Target, phosphoribosylaminoimidazolesuccinocarboxamide synthase: MKLITEGKVKTVYQGDDAQQVIIEYHDKVTAGNGEMVDHPLGKGSLCCSISALIFETLAKEHIPTHYINMVGANKMICKKVEIVPLEVICRNRAAGSIVRETTLQEGYSLPHPIVEFFLKDDSKHDPLLTKDRVRLMGYDPEPFIEMTLRINDILRSVFYITGIDLVDFKIEFGYTAHGELLLADEISPDSMRLWKIGGDERFDKDLFRNDEGDIVPAYREILDRLQPLAIQ

Starting binder, a nanobody: ELQLVESGGGLVQAGGSLTVSCAASGFTDNTVYTGWSRQAPGKERELVAAILLRDIIYYADTVKGRFTISRDNAKNTLYLQMNSLKPEDTAMYYCAKGLFSGGEVTDYWGQGTQVTVSG

In silico complex, binder last:
């Protein structure tokens, strides 16, 4: 397969169709801007399976995504897109950078969901962008905000029924050659905060970042909770 | 004020069928899910079926293939069609609804309707 891009935890290959790519998920987890690295056996296939289930669920709810189907255990065929160089974060509860950069305490329930933009540039430490700065980069932020809030409504409901509080998540968008805006990249516990309702358990990458537990059993728990919904 | 009123419970023979319904008043646009929970004597409450937002349907493994959840939006009525009933399905059945309120999801339940499966 012809290599297009090699990321920190995924590799993108050119598909047989010029308008498709193959994304390979690796058994690799990173944090601290790449300073923390581990290679948990089975992590790649878990993230691939979880992302596929979530993309399928979102597609049933009429969210346009790049996802087409899985190939084997750790690869997916996706529509080829040019990635918008933004990380788009939706928050329902305060955690992560918003706690470090405001007076909010971790766990504070926001009065309404918020959508924030960060520049995808490791060398600049992914700075927060206002909507005006997104426009200066040549992108209209409003479609991203609208689609992200629709995604949040769906995913918050999905996780809630399984006993999981969706605290926040990061997504990325891309445009096809024909100008269609699609949800791209991945949606997995690597890019979400997933807290057990009524308990102290966390089922996301913060376990790795904070040295608080093994992410493979945690990610498997998420997959197990989601699979009954996907069969429907 | 949100009100959830269940009806249609009763005594039924094993292998039989029963439909329970939930009349809901005070519906709002902030609904997360609408569904059915049940509680048998000495057991914890168990979610058996739910409709999320638009078209996502959940069934517990213990009822999948036998129970069908449906909704009539014009009548604000939720239904649970229960087929091939077993004595283990004997429980109080609660209409359940989750709403976003003040940035949180709050669950509401009705008073319940008893389903008893003999036989």
């Amino acid at each position: 397969m012809k290599l297009i891009t090699e990321g920190k935890v995924k590799t993108v290959y050119q598909g047989d169709d010029a308008q498709q790519v193959i994304i390979e998920y690796h058994d690799k987890v990173t944090a601290g801007n790449g300073e923390m690295v581990d290679h948990p056996l089975g992590k790649g296939s878990l993230c691939c399976s979880i992302s596929a289930l979530i993309f399928e669920t979102l597609a049933k709810e009429h969210i346009p995504t790049h996802y087409i189907n899985m190939v084997g255990a750790n690869k997916m065929i996706c529509k080829k897109v040019e990635i918008v160089p933004l990380e788009v974060i939706c928050r329902n509860r305060a955690a992560g950078s918003i706690v470090r950069e405001t007076t909010l305490q971790e766990g504070y329930s926001l009065p309404h969901p918020i959508v924030e933009f960060f520049l995808k540039d490791d060398s600049k430490h992914d700075p927060l962008l206002t909507k005006d700065r997104v426009r200066l980069m040549g992108y209209d932020p409003e479609p991203f905000i609208e689609m992200t809030l629709r995604i949040n409504d769906i995913l918050r409901s999905v996780f809630y029924i399984t006993g999981i509080d969706l605290v926040d998540f990061k997504i990325e968008f891309g445009y096809t050659a024909h100008g269609e805006l699609l949800l791209a990249d991945e949606i997995s516990p690597d890019s979400m905060r997933l807290w057990k309702i009524g308990g102290d358990e966390r089922f996301d990458k913060d376990l790795f970042r904070n040295d608080e537990g093994d992410i493979v059993p945690a990610y498997r728990e998420i997959l197990d909770r989601l699979q009954p919904l996907a069969i429907q | 004020e949100l009100q959830l009123v269940e009806s249609g419970g009763g005594l039924v023979q094993a292998g039989g069928s029963l439909t329970v319904s939930c009349a809901a008043s005070g519906f709002t646009d902030n609904t997360v899910y609408t569904g059915w929970s049940r509680q048998a004597p000495g057991k914890e409450r168990e979610l058996v079926a739910a409709i999320l937002l638009r078209d996502i349907i959940y069934y517990a493994d213990t009822v999948k293939g036998r129970f069908t959840i449906s909704r009539d939006n014009a009548k604000n009525t939720l239904y649970l069609q229960m087929n091939s009933l077993k004595p283990e399905d004997t429980a109080m059945y609660y209409c359940a609804k989750g709403l976003f309120s003040g940035g949180e999801v709050t669950d509401y339940w009705g008073q319940g309707t008893q389903v008893t499966v003999s036989g």

The site is largely helical. Target residues I154, V158, Y160 and I161 form a hydrophobic surface around S157, bordered by acidic E61, basic R93 and R156, and the C-terminal tail. Numbering is sequential along each chain and follows no antibody scheme. All structures and binding effects here are inferred by computation, not measured.

The starting design is the current lead for the first round, which combines V32->I and Y58->Q. Binder V32, in CDR1, rests on target S157 and Y160, with a backbone hydrogen bond to S157. Binder Y58, in CDR2, lies against target L229. Once both substitutions are in the sequence, predicted affinity is far lower. No reliable binding geometry emerges. Crowding at 32 or the loss of the ring at 58 could be responsible.

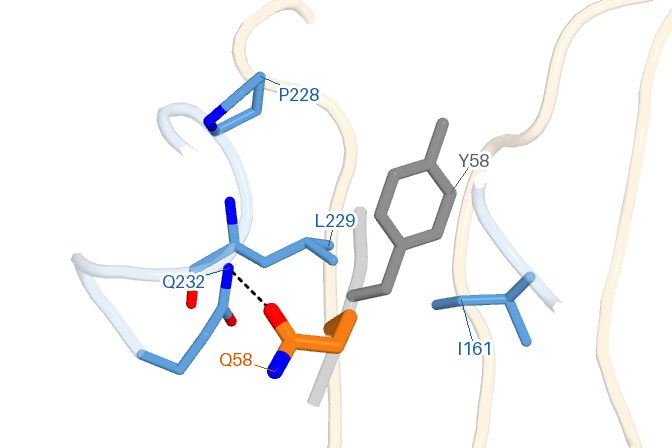
Y58->Q, with the old side chain gray, the new one orange, and target I161, P228, L229 and Q232 blue. In every panel, a dashed line is a polar contact in that particular model; the text follows the consensus of the predictions, so the two can differ.

The next round makes I57->T in CDR2, where isoleucine only grazes target L229 and Q232. The change leaves predicted affinity about the same and is not kept. Threonine hydrogen bonds to target Q232, but binder E104 loses its bond to target S109, so the two effects may cancel.

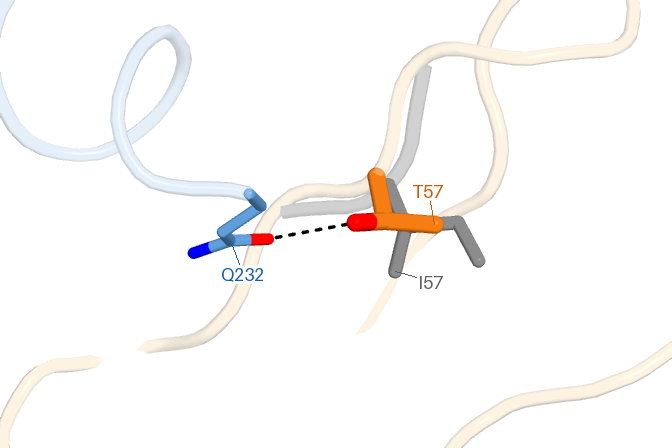
I57->T beside target Q232.

L52->N and L53->Q come together in CDR2. Binder L52 covers target S157, V158 and I161, while L53 meets target I154. The modelled interaction suffers greatly, and the variant cannot be placed with confidence. Polar amides probably make poor partners for this hydrophobic surface, although neither substitution is tested alone.

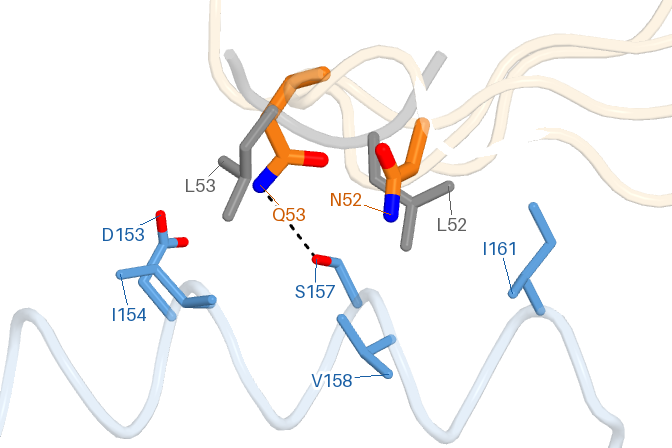
L52->N and L53->Q near target D153, I154, S157, V158 and I161.

I56->D replaces a CDR2 side chain that leans on target T57 and E61. With aspartate in place, affinity is expected to be much lower. No dependable complex is found, plausibly because the substitution removes nonpolar surface and brings a negative charge toward target E61.

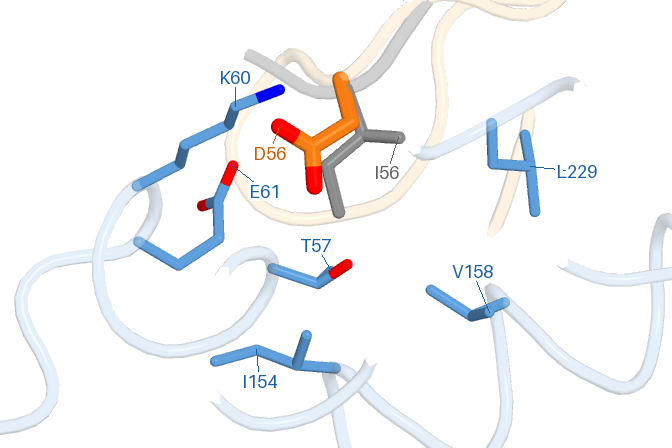
I56->D laid onto the earlier design's pose, among target T57, K60, E61, I154, V158 and L229.

In CDR3, D107->F replaces a hydrogen-bond partner of target Y160. The change decreases computed affinity. Phenylalanine lies against Y160, and the binder backbone gains bonds to target R156 and L110, but binder Y33 loses contact with Y160 and binder E104 loses its bond to target S109. The new contacts apparently do not repay those given up.

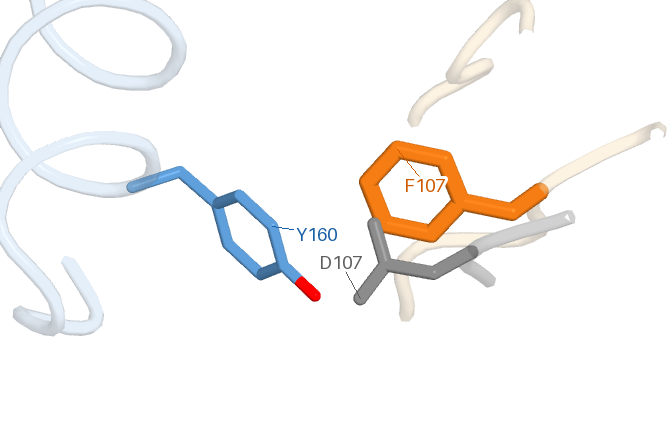
D107->F beside target Y160.

A50->Y enlarges a CDR2 residue that just brushes target I161. The predicted interaction suffers, and the binding geometry becomes uncertain. There is probably too little room here for an aromatic ring.

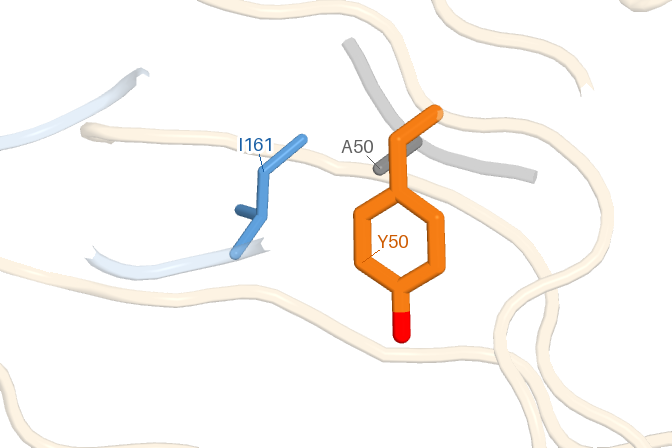
A50->Y beside target I161.

I57->S returns to the binder isoleucine that skims target L229 and Q232. With serine in the sequence, predicted affinity is essentially unchanged, and the current lead stands. Serine makes only glancing contact with target P228 and L229. Together with the threonine result, this suggests that the side chain contributes little.

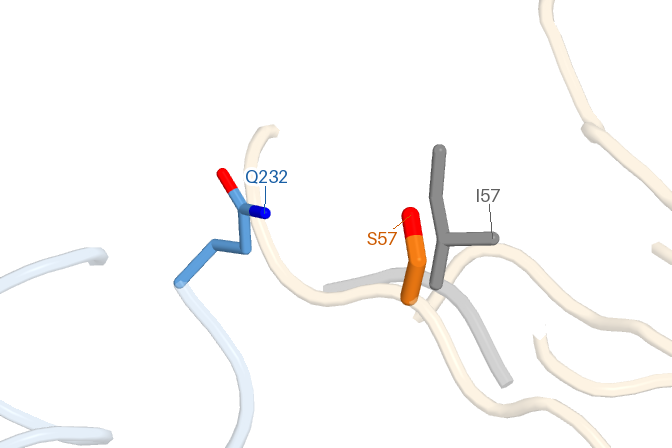
I57->S beside target Q232.

D55->G alters a CDR2 residue whose backbone hydrogen bonds to target E61, while its carboxylate sits near that same negative charge. The substitution lowers predicted affinity and leaves no trustworthy placement. Any relief from repulsion may be outweighed by glycine's flexibility at a point where the loop needs to hold its shape.

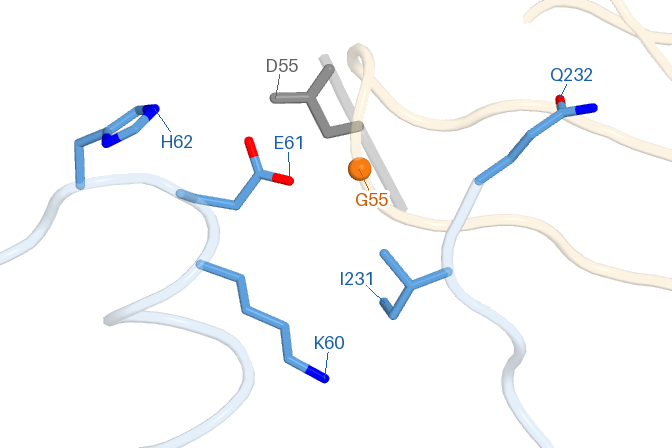
D55->G near target K60, E61, H62, I231 and Q232.

Another round on the starting design pairs L52->I with R54->E in CDR2. Binder L52 contacts target S157, V158 and I161, and binder R54 forms a salt bridge with target E61. The modelled interaction benefits, and this variant becomes the current lead. Isoleucine keeps the same partners, glutamate hardly reaches E61, and binder D55 loses its backbone bond there. These contacts do not explain the gain, and neither substitution can be credited alone, but the salt bridge appears dispensable.

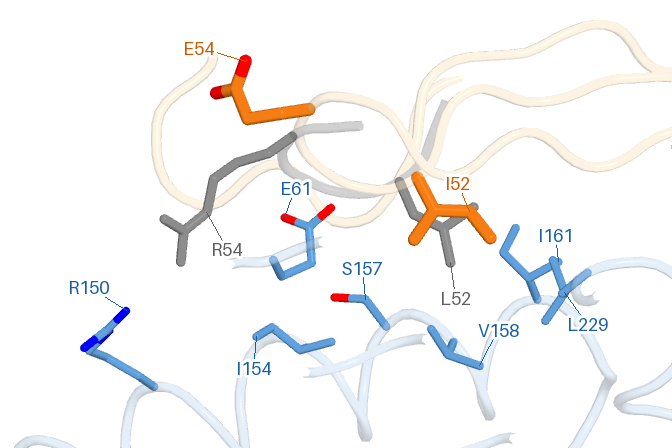
L52->I and R54->E near target E61, I154, S157, V158 and I161.

A50->L and E104->A follow. Binder A50 now rests against target I161, while E104, in CDR3, makes a salt bridge with target R93 and a hydrogen bond with target S109. Once both substitutions are present, expected affinity is far lower. No convincing complex remains. Leucine may crowd position 50, as tyrosine seemed to, and alanine removes a charged anchor, but their shares cannot be separated.

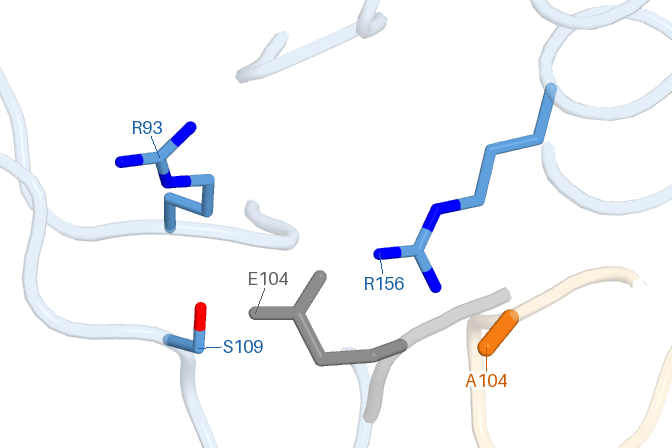
E104->A near target R93, S109 and R156.

Y33->F removes the hydroxyl from a CDR1 ring that sits on target Y160 and I161. The change sharply decreases predicted affinity. Phenylalanine retains both partners, and binder L53 gains contact with target E61, so the contacts do not account for the loss. The hydroxyl may help to organize the binder's own loops or nearby water.

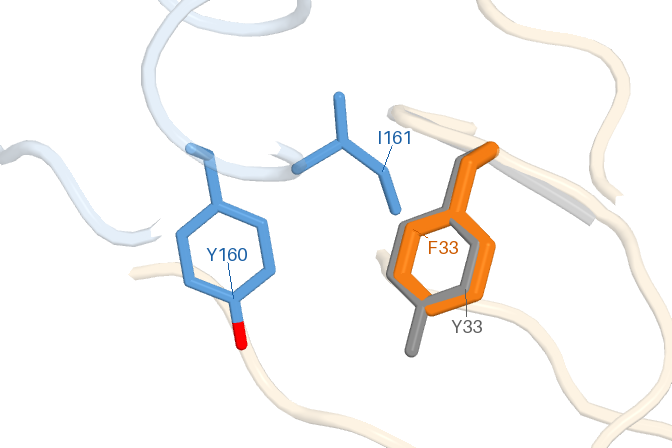
Y33->F beside target Y160 and I161.

Y33->M exchanges the same tyrosine, against target Y160 and I161, for a flexible chain. The computed interaction suffers, though less than with phenylalanine. Methionine holds only I161, and CDR2 loses contacts with target V158, P228 and Q232, while CDR3 gains backbone bonds to target R93, L110 and R156. Both replacements lack the hydroxyl, and here the added bonds may partly compensate.

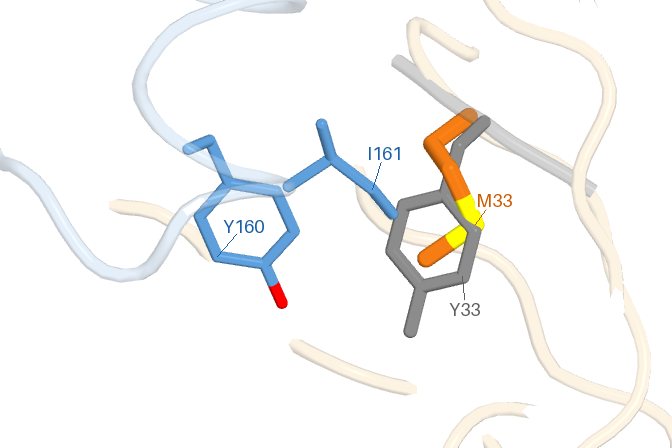
Y33->M beside target Y160 and I161.

L53->G removes a CDR2 side chain that lies on target I154 and S157 in the current lead. With glycine in the sequence, predicted affinity is far higher, and the substitution is carried forward. Glycine itself scarcely meets target E61, but the backbones of binder E54 and D55 now hydrogen bond to that residue, and binder I56 reaches target V158. Binder I57 loses its packing against target Q232, and binder E104 its bond to target S109. Shedding the side chain probably lets the loop settle more closely against the helices.

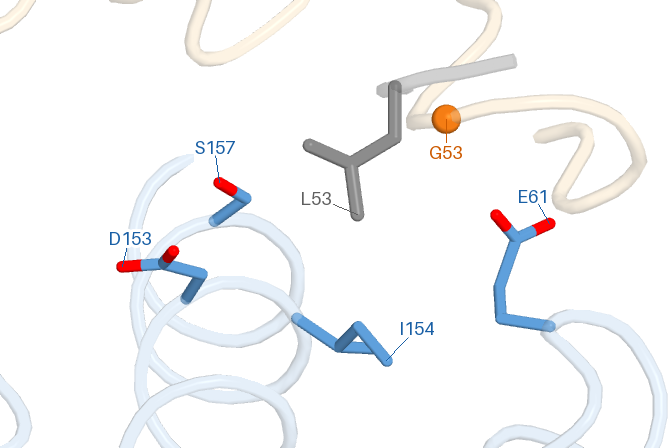
L53->G near target E61, D153, I154 and S157.

Y58->F modifies the CDR2 ring that now contacts target I161 and P228. The change does not appreciably alter computed affinity, and tyrosine stays. Phenylalanine keeps both contacts, suggesting that the ring does the work at this position and the hydroxyl adds little.

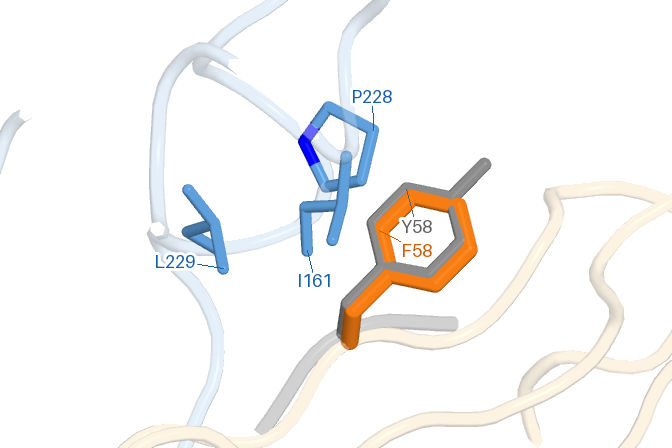
Y58->F near target I161, P228 and L229.

V105->T swaps a methyl group for a hydroxyl in a CDR3 residue that leans on target Y160. The predicted interaction benefits, making this variant the current lead. Threonine keeps the same contact and no new bond to the target is evident from its hydroxyl, so the cause is unclear. A more polar group of similar shape may suit a partly exposed position.

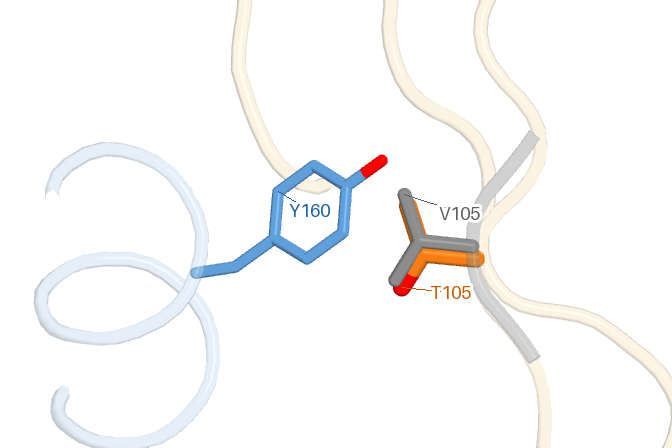
V105->T beside target Y160.

The best design overall carries L52->I, L53->G, R54->E and V105->T, and is predicted to bind far better than the start, in a confidently modelled complex.

Final binder: ELQLVESGGGLVQAGGSLTVSCAASGFTDNTVYTGWSRQAPGKERELVAAIIGEDIIYYADTVKGRFTISRDNAKNTLYLQMNSLKPEDTAMYYCAKGLFSGGETTDYWGQGTQVTVSG

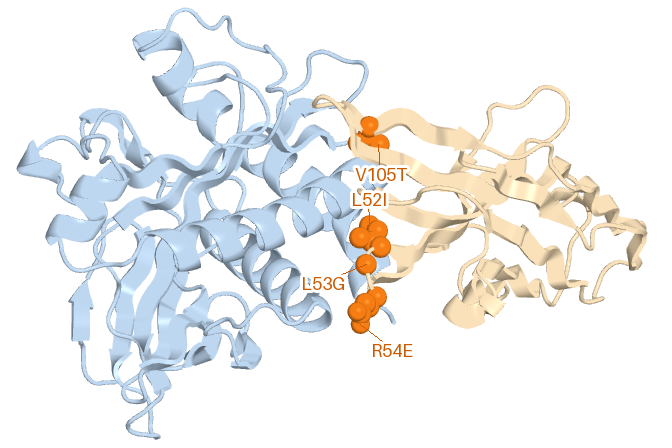
The whole final complex, with the target pale blue, the binder pale orange, and side chains that differ from the start as orange spheres.

Against this target, the predictions favor nonpolar cover for the helical surface around target V158, Y160 and I161. Binder V32, Y33, framework L47, I52 and I56 supply it, along with an aromatic ring at 58. Binder position 33 prefers tyrosine, whereas 58 also accepts phenylalanine and 57 tolerates small polar residues.

Around that core, the predictions favor glycine at binder 53 and aspartate at 55, with the CDR2 backbone bonding to target E61 and no need for a salt bridge from 54. In CDR3, the favored design keeps F100 against target R156 and E104 paired with target R93, and sets threonine at 105 and aspartate at 107 beside target Y160. The changes to avoid in the binder are bulk at 50, aspartate at 56, glycine at 55, phenylalanine at 107, and phenylalanine or methionine at 33. Amides at 52 and 53, and V32->I with Y58->Q, are also disfavored, though only as pairs.